A phenylalanine on a β-strand, with a glycine just before it and an arginine two places along, is the landmark of this site. It belongs to the FecR C-terminal domain-containing protein of Williamwhitmania taraxaci, and the binder facing it is a 113-residue nanobody.

Target: MPNGSKVSFFYREAPLYEVFQEIERQYNVRIQSMGISNRTYTGFFRKGNLKETLDLVCQPMSLTYSIQGRMVTIK

Starting nanobody: DVQLVESGGGLVQPGGSLRLSCAASESISSVAVLAWYRQGPGEQRELVAVIFIDGDTGYADSVKGRFTISRDNAKNMVYLLMSNLRPEDTAVYYCNRYYGDPWGQGTQVTVSS

Folding the sequences together gives this model.
């Protein structure tokens, strides 16, 4: 049986606000972003660690991020 | 810079199986995420399956339970075993690093009409 603790999230042309909301839920963080929430994302992440997830989302979108406590800023 | 050459595509009937192969020009043993993508006629390229360096895998909902990605680091190969194929699986399939360039020519899979 596959390990249920390895949850994957695949997106096809999904608005970034949807992706960000899932990240907030999975890692109990708040994401702040300016003017990019309606851009579309095609890709995936797995629940594992926040940095890996942010890399998998931000790199394909040419975005940068910073983490301070439970606050993530993406621009 | 890393060249990935896809092969193993062909014409197959619905319900059939194929195994796609991807040969890398350089070692893949340190590549964090390898992936298969596909692009159907008139469609955008979509992510189908991923395999992490630690062996963990992920699949798009449309192929989950039917496709299996694997990697053989010793042979510099990535594979996609496709079973229970459907007409909507018809596409050119590409192998690549999760976010990388350049793209290979791909390998055509046609599930019979």
């Amino acid at each position: 049986m596959p390990n249920g603790s390895k949850v994957s999230f695949f997106y096809r042309e999904a608005p970034l606000y949807e992706v960000f909301q899932e990240i907030e839920r999975q890692y109990n963080v708040r994401i702040q972003s300016m003017g990019i929430s309606n851009r579309t994302y095609t890709g995936f992440f797995r629940k594992g660690n926040l940095k890996e997830t942010l890399d998998l989302v931000c790199q394909p979108m040419s975005l940068t991020y910073s983490i301070q406590g439970r606050m993530v800023t993406i621009k | 810079d890393v060249q990935l050459v896809e092969s193993g595509g062909g014409l197959v009937q619905p319900g059939g199986s194929l195994r796609l192969s991807c040969a890398a020009s350089e070692s893949i043993s340190s590549v964090a995420v390898l992936a298969w993508y596909r692009q159907g006629p008139g469609e955008q390229r979509e992510l189908v399956a991923v395999i992490f360096i630690d062996g963990d895998t992920g699949y798009a909902d449309s192929v989950k339970g039917r496709f299996t990605i694997s990697r053989d680091n010793a042979k510099n190969m990535v594979y996609l075993l496709m079973s229970n194929l459907r007409p909507e699986d018809t596409a050119v399939y590409y192998c690549n690093r999760y976010y990388g360039d350049p793209w290979g020519q791909g390998t055509q899979v046609t599930v019979s009409s």

Every structure and outcome here is computed, not measured. Numbering runs sequentially along each chain rather than following an antibody scheme, and residues are the nanobody's unless marked as the target's. Each trial is compared with the reference, the best design so far, which at first is the starting nanobody.

Problem 1. D56 in CDR2 forms a salt bridge with target R46. What does the swap D56Q do?

Solution. Computed binding stays about level, and the reference stands. Q56 hydrogen-bonds to target R46 and lies against it, so a neutral polar partner seems able to stand in for this charge.

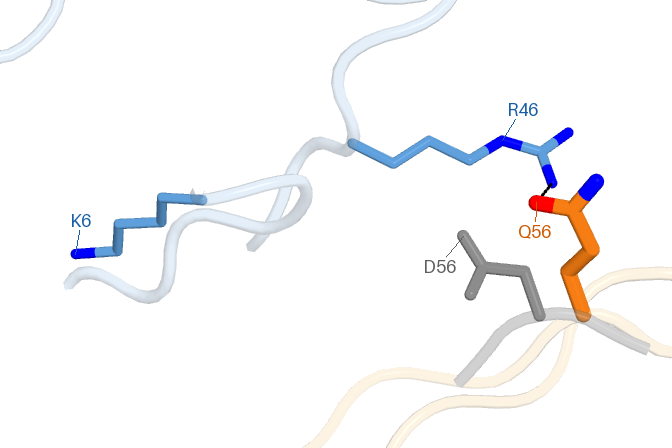
D56Q beside target K6 and R46, with the old side chain gray, the new one orange and target residues blue. Each close-up shows one of several predicted models, with close polar atoms joined by dashes; only those that persist from model to model count as bonds in the text.

Problem 2. Y98 in CDR3 packs against target G43, F44, L56 and P60, and hydrogen-bonds to target Y41 and the backbone of target F44 and L56. How does Y98F fare?

Solution. The variant is predicted to bind worse and is dropped. It has no reliable pose from which to read contacts, but phenylalanine lacks only the hydroxyl, which suggests that this group helps seat the loop.

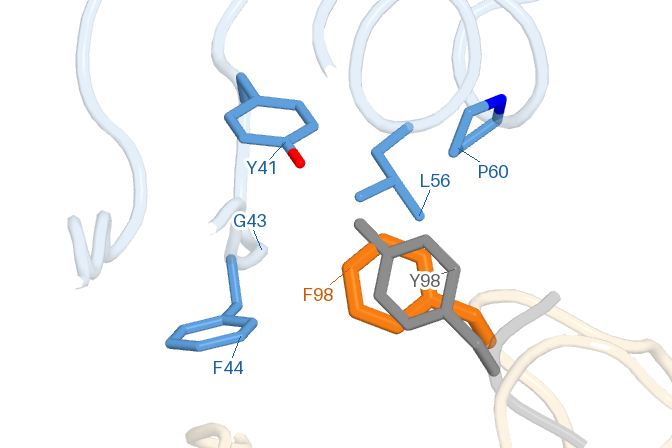
Y98F with target Y41, G43, F44, L56 and P60.

Problem 3. V50 in CDR2 rests against target F44. What follows from V50E?

Solution. Computed binding goes down, so valine stays. The placement of the variant is uncertain. A carboxylate pressed against an aromatic face would probably give up its water without gaining a partner.

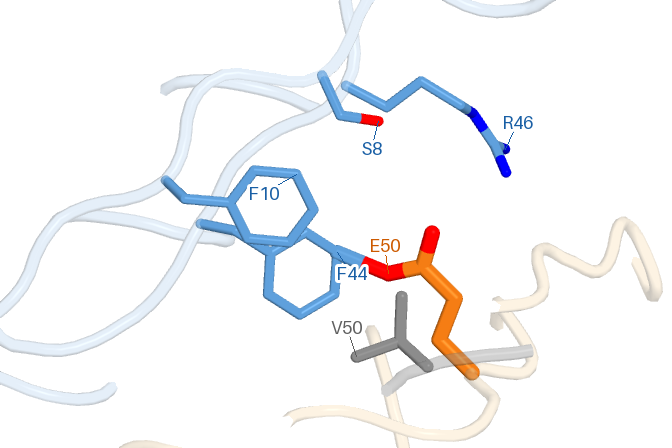
V50E with target S8, F10, F44 and R46.

Problem 4. Y59 in CDR2 only grazes target F10. What is the effect of Y59W?

Solution. The prediction hardly moves, and the swap is not kept. W59 leans on target K6, the pose shifts, and Y98 loses its hydrogen bond to the backbone of target F44. Gain and loss may cancel.

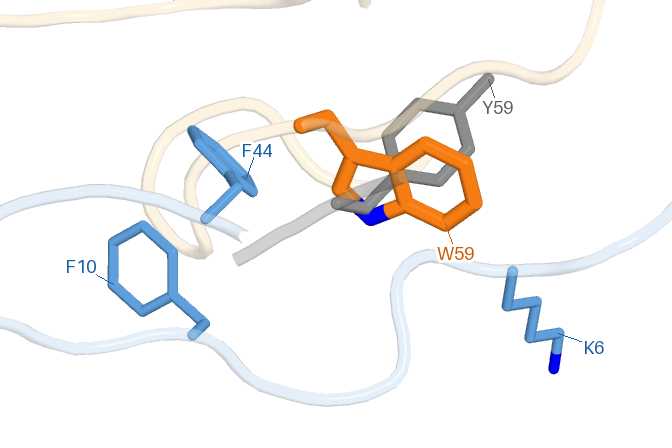
Y59W with target K6, F10 and F44.

Problem 5. A32 in CDR1 has no lasting contact with the target. What happens with A32Y?

Solution. This design is predicted to bind better and becomes the reference. Y32 packs against target E52 and hydrogen-bonds to it, while V50 picks up target F10. Tyrosine apparently spans a gap that alanine cannot, bringing a hydroxyl suited to the helix's glutamate.

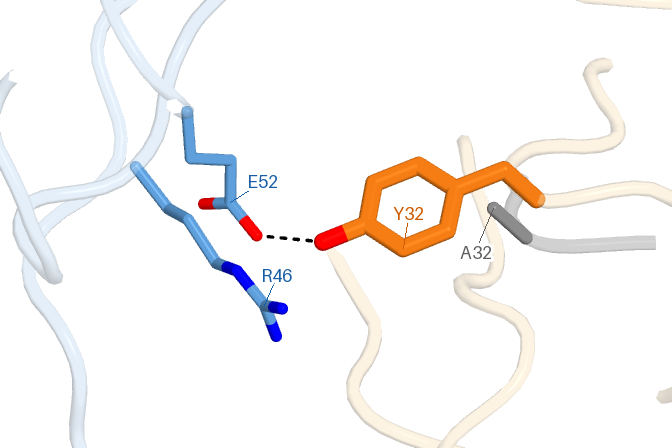
A32Y with target R46 and E52.

Problem 6. G100 in CDR3 makes no consistent target contact. How does G100P compare?

Solution. Computed binding is much the same, and glycine remains. The nanobody adopts a different pose, in which P100 also finds no regular partner. Proline restricts a backbone, but that brings no evident benefit in this design.

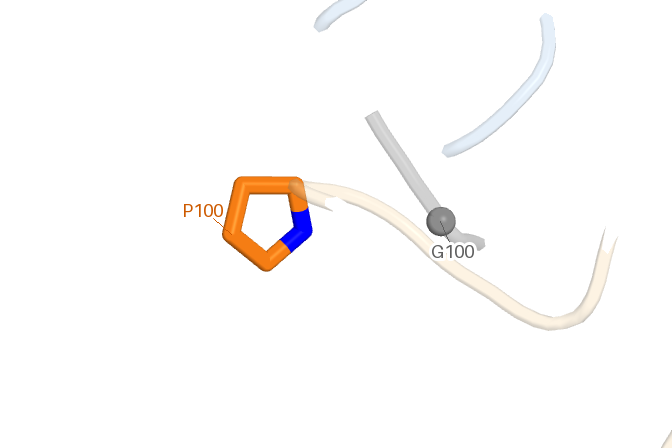
G100P, with the reference overlaid on the variant's pose and no target residue near enough to draw.

Problem 7. F52 in CDR2 packs against target F44, R46 and L56. What does F52L do?

Solution. Computed binding goes up by a large margin, and this is the new reference. L52 keeps target F44 and R46 but not L56, and Y32 gains a hydrogen bond to target R46. In the framework, E43 loses its salt bridge and E46 its packing with target R12, and L47 leaves target F44. The contacts alone do not explain so large a gain; perhaps the smaller side chain lets Y32 and target R46 settle together.

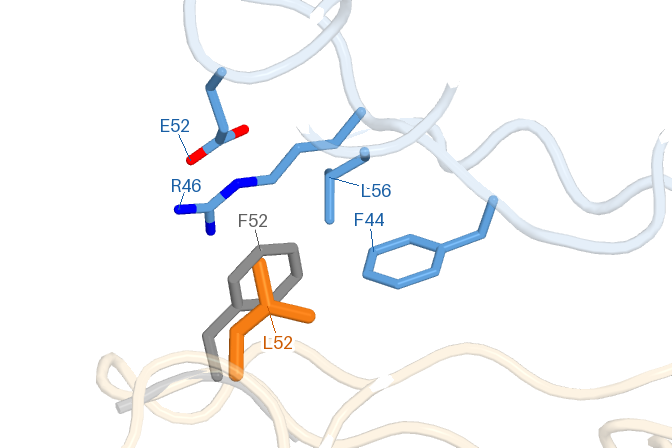
F52L with target F44, R46, E52 and L56.

Problem 8. Y98 retains its hydrogen bonds, packs against target F44, L56 and P60, and now links through its backbone to target Q59. What comes of Y98S?

Solution. The variant is predicted to bind far worse and is discarded. No dependable pose emerges. Serine has a hydroxyl, but presumably neither the reach to place it nor the bulk to fill the space between the target's strand and helix.

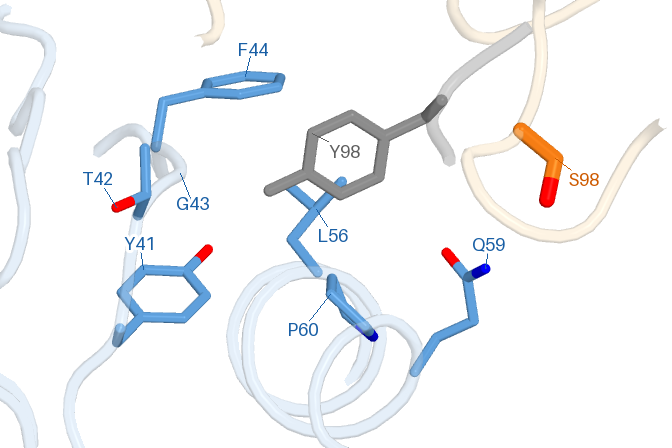
Y98S overlaid on the reference's pose, with target Y41, T42, G43, F44, L56, Q59 and P60.

Problem 9. Y99 in CDR3 touches target P60 and hydrogen-bonds to the backbone of target T42. How does Y99F fare?

Solution. Predicted binding holds steady, as does the reference. F99 trades the hydrogen bond for packing against target T42 and G43 while keeping P60, and the framework contacts lost in trial 7 return. This hydroxyl looks dispensable.

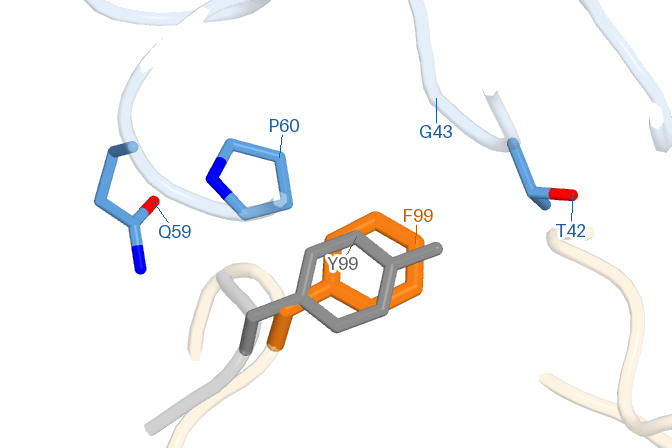
Y99F with target T42, G43, Q59 and P60.

Problem 10. Y98 still has the packing and hydrogen bonds described in trial 8. What does Y98F do in a design carrying Y32 and L52?

Solution. Computed binding goes down, and tyrosine is kept. F98 packs against target G43, F44, L56 and P60, but the position's hydrogen bonds vanish, along with those from Y32 to target R46 and Y99 to target T42. Added framework contacts with target R12 and E13 do not compensate. With trial 8, this suggests that the pocket needs ring and hydroxyl together.

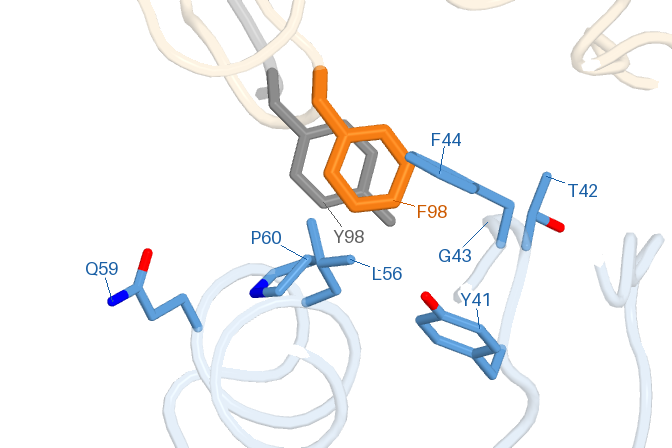
Y98F with target Y41, T42, G43, F44, L56, Q59 and P60.

Problem 11. In CDR2, L52 packs against target F44 and R46, and G58 just brushes target F10. What do L52Y and G58R do together?

Solution. The pair is predicted to bind far worse, and neither is kept. In a different pose, Y52 lies against target R46 and hydrogen-bonds to its backbone. R58 packs against target F44 and R46 and hydrogen-bonds to target S8 and the backbone of target K6. The added bulk may force the rearrangement, though neither swap can be blamed alone.

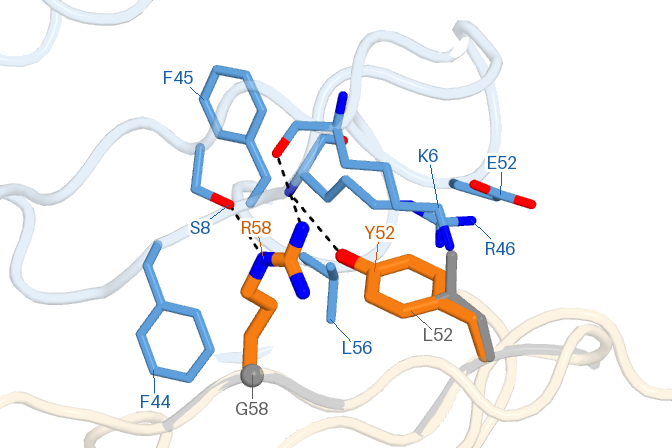
L52Y and G58R, with the reference overlaid on the variant's pose, beside target K6, S8, F44, F45, R46, E52 and L56.

Problem 12. Y99 contacts target P60 and the backbone of target T42, while G100 has no steady partner. What results from Y99T with G100P?

Solution. Computed binding goes up, and both swaps enter the reference. T99 packs against target Q59, P100 takes over target P60, and framework E43, Q44 and E46 gain contacts with target R12 and E13. A smaller residue at 99 may let proline reach the helix. G100P alone was neutral in an earlier design and Y99T is untested alone, so the credit belongs to the pair.

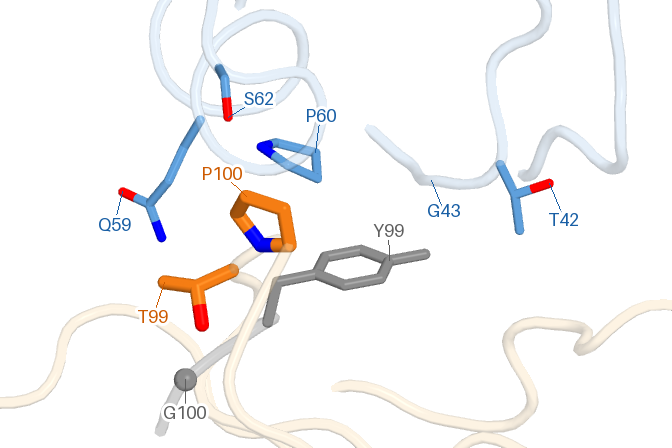
Y99T and G100P with target T42, G43, Q59, P60 and S62.

Problem 13. V33 in CDR1 sits against target F44. What is the effect of V33A?

Solution. The design is predicted to bind worse, so V33 remains. A33 only skims target L56. L47 loses target F44, V50 loses target F10 and E43 loses its salt bridge to target R12, although D56 gains one to target K6. Removing valine's methyl groups probably loosens the nonpolar cluster.

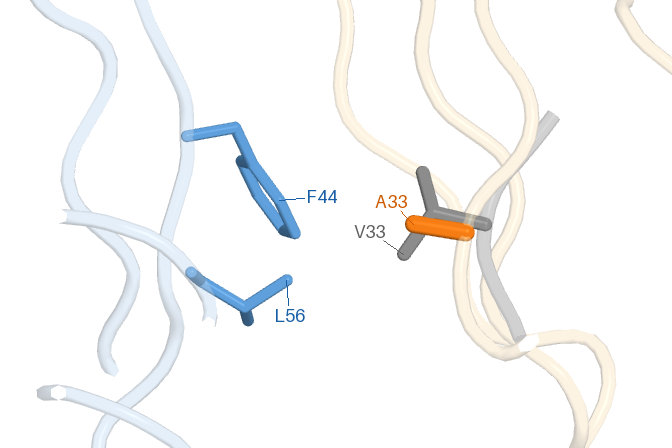
V33A with target F44 and L56.

Problem 14. D54 in CDR2 forms a salt bridge with target R46. How does D54S compare?

Solution. Down goes computed binding, and the swap is dropped. S54 scarcely reaches target R46, and T99 leaves target Q59. New contacts from D56 to target R46 and Q44 to target R12 fall short. Lost charge or lost length could be the cause.

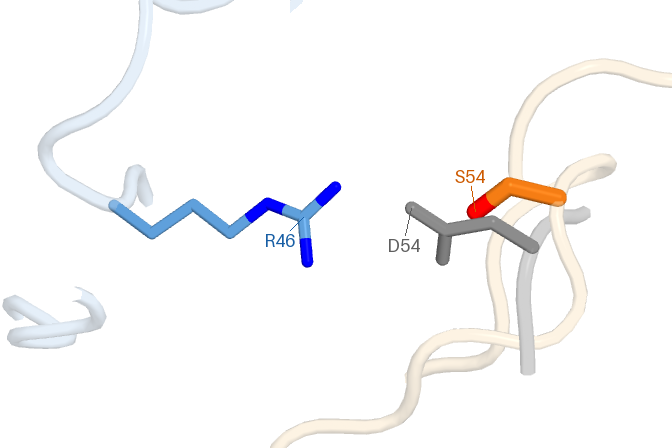
D54S with target R46.

Problem 15. The reference again offers D54, paired with target R46. What does D54N do?

Solution. This variant, too, is predicted to bind worse and is set aside. N54 makes only glancing contact with target R46. E46 loses its salt bridge to target R12 and V50 loses target F10, while D56 gains target K6 and Q44 gains target R12. Asparagine is about the size of aspartate, so charge is the likelier requirement.

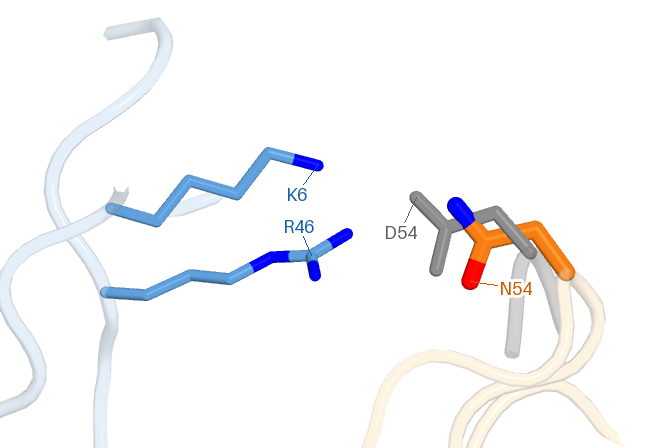
D54N with target K6 and R46.

Problem 16. L52 rests on target F44 and R46, and P100 on target P60. What follows from L52F with P100R?

Solution. Computed binding goes down sharply, leaving the reference in place. F52 regains target L56, and R100 packs against target P60 and hydrogen-bonds to its backbone. However, V33 loses target F44, and framework packing against target R12 and E13 slips. Crowding at 52 would fit trial 7, but the share owed to R100 is unknown.

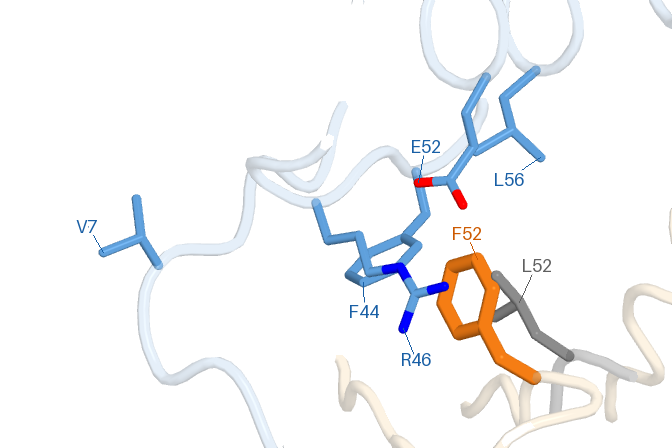
L52F with target V7, F44, R46, E52 and L56.

Problem 17. V50 packs against target F10 and F44, and Y98 holds its pocket among target Y41, G43, F44, L56, Q59 and P60. What do V50I and Y98R do together?

Solution. The result is predicted to bind far worse, and both swaps are dropped. The pose changes: I50 touches target F44 and L56, while R98 lies against target D55, without any of the tyrosine's contacts. Given the other trials at 98, losing tyrosine is a plausible cause, but V50I is not isolated.

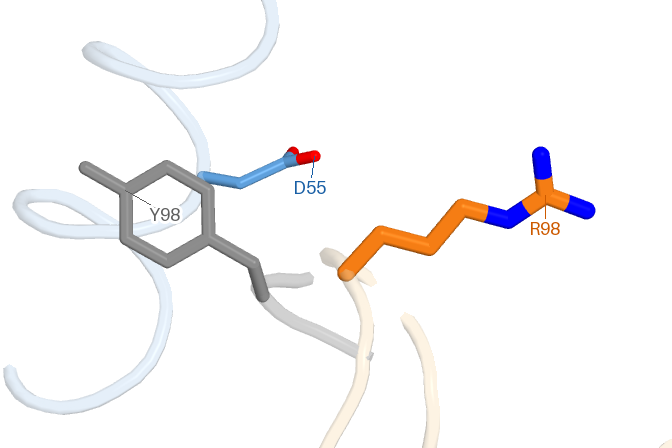
Y98R beside target D55, with the reference overlaid on the variant's pose.

Problem 18. P100 packs against target P60. How does P100E fare?

Solution. Computed binding goes down, and proline stays. E100 still touches target P60 and adds a hydrogen bond to target S62, and Q44 gains one to target R12, but T99 loses target Q59. Proline's rigidity may help position T99 in a way the new hydrogen bonds cannot replace.

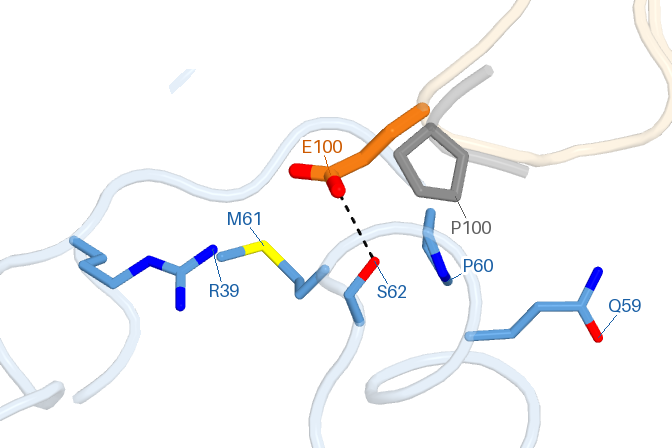
P100E with target R39, Q59, P60, M61 and S62.

The best design overall is the one from trial 12, carrying A32Y, F52L, Y99T and G100P. It is predicted to bind far better than the starting nanobody, with a confidently modelled interface.

Final nanobody: DVQLVESGGGLVQPGGSLRLSCAASESISSVYVLAWYRQGPGEQRELVAVILIDGDTGYADSVKGRFTISRDNAKNMVYLLMSNLRPEDTAVYYCNRYTPDPWGQGTQVTVSS

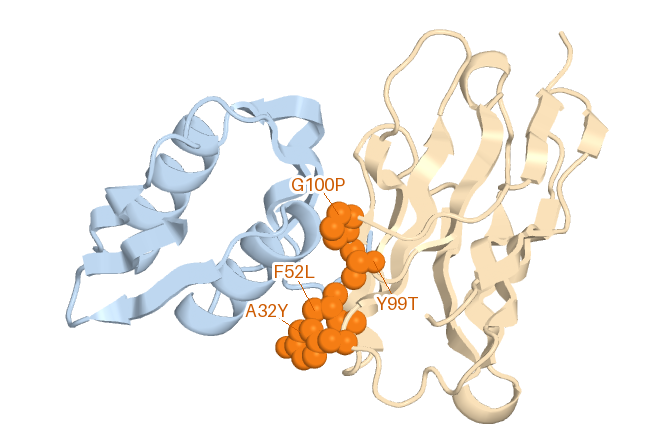
The whole final complex, with the target pale blue, the nanobody pale orange and side chains that differ from the start as orange spheres.

The predictions favor a binder that covers target F44 and F10 with medium-sized aliphatic side chains, here V33, L47, V50 and L52, and places a tyrosine at 98 to pack between strand and helix while hydrogen-bonding to target Y41 and the nearby backbone. Around this core, they favor aspartate at 54 for target R46, tyrosine at 32 for target E52, and the compact T99 and P100 pair against target Q59 and P60. Framework E43 and E46 meet target R12 in the model, although no trial tests them directly.

The predictions argue against replacing Y98, shrinking V33, putting an acid at 50, neutralizing D54, returning an aromatic ring to 52 or trading P100 for glutamate. Position 56 tolerates glutamine and position 59 tryptophan, at least in the starting design. For this target, added contacts tend not to improve computed binding when they come at the expense of the fit around target F44 and the Y98 pocket.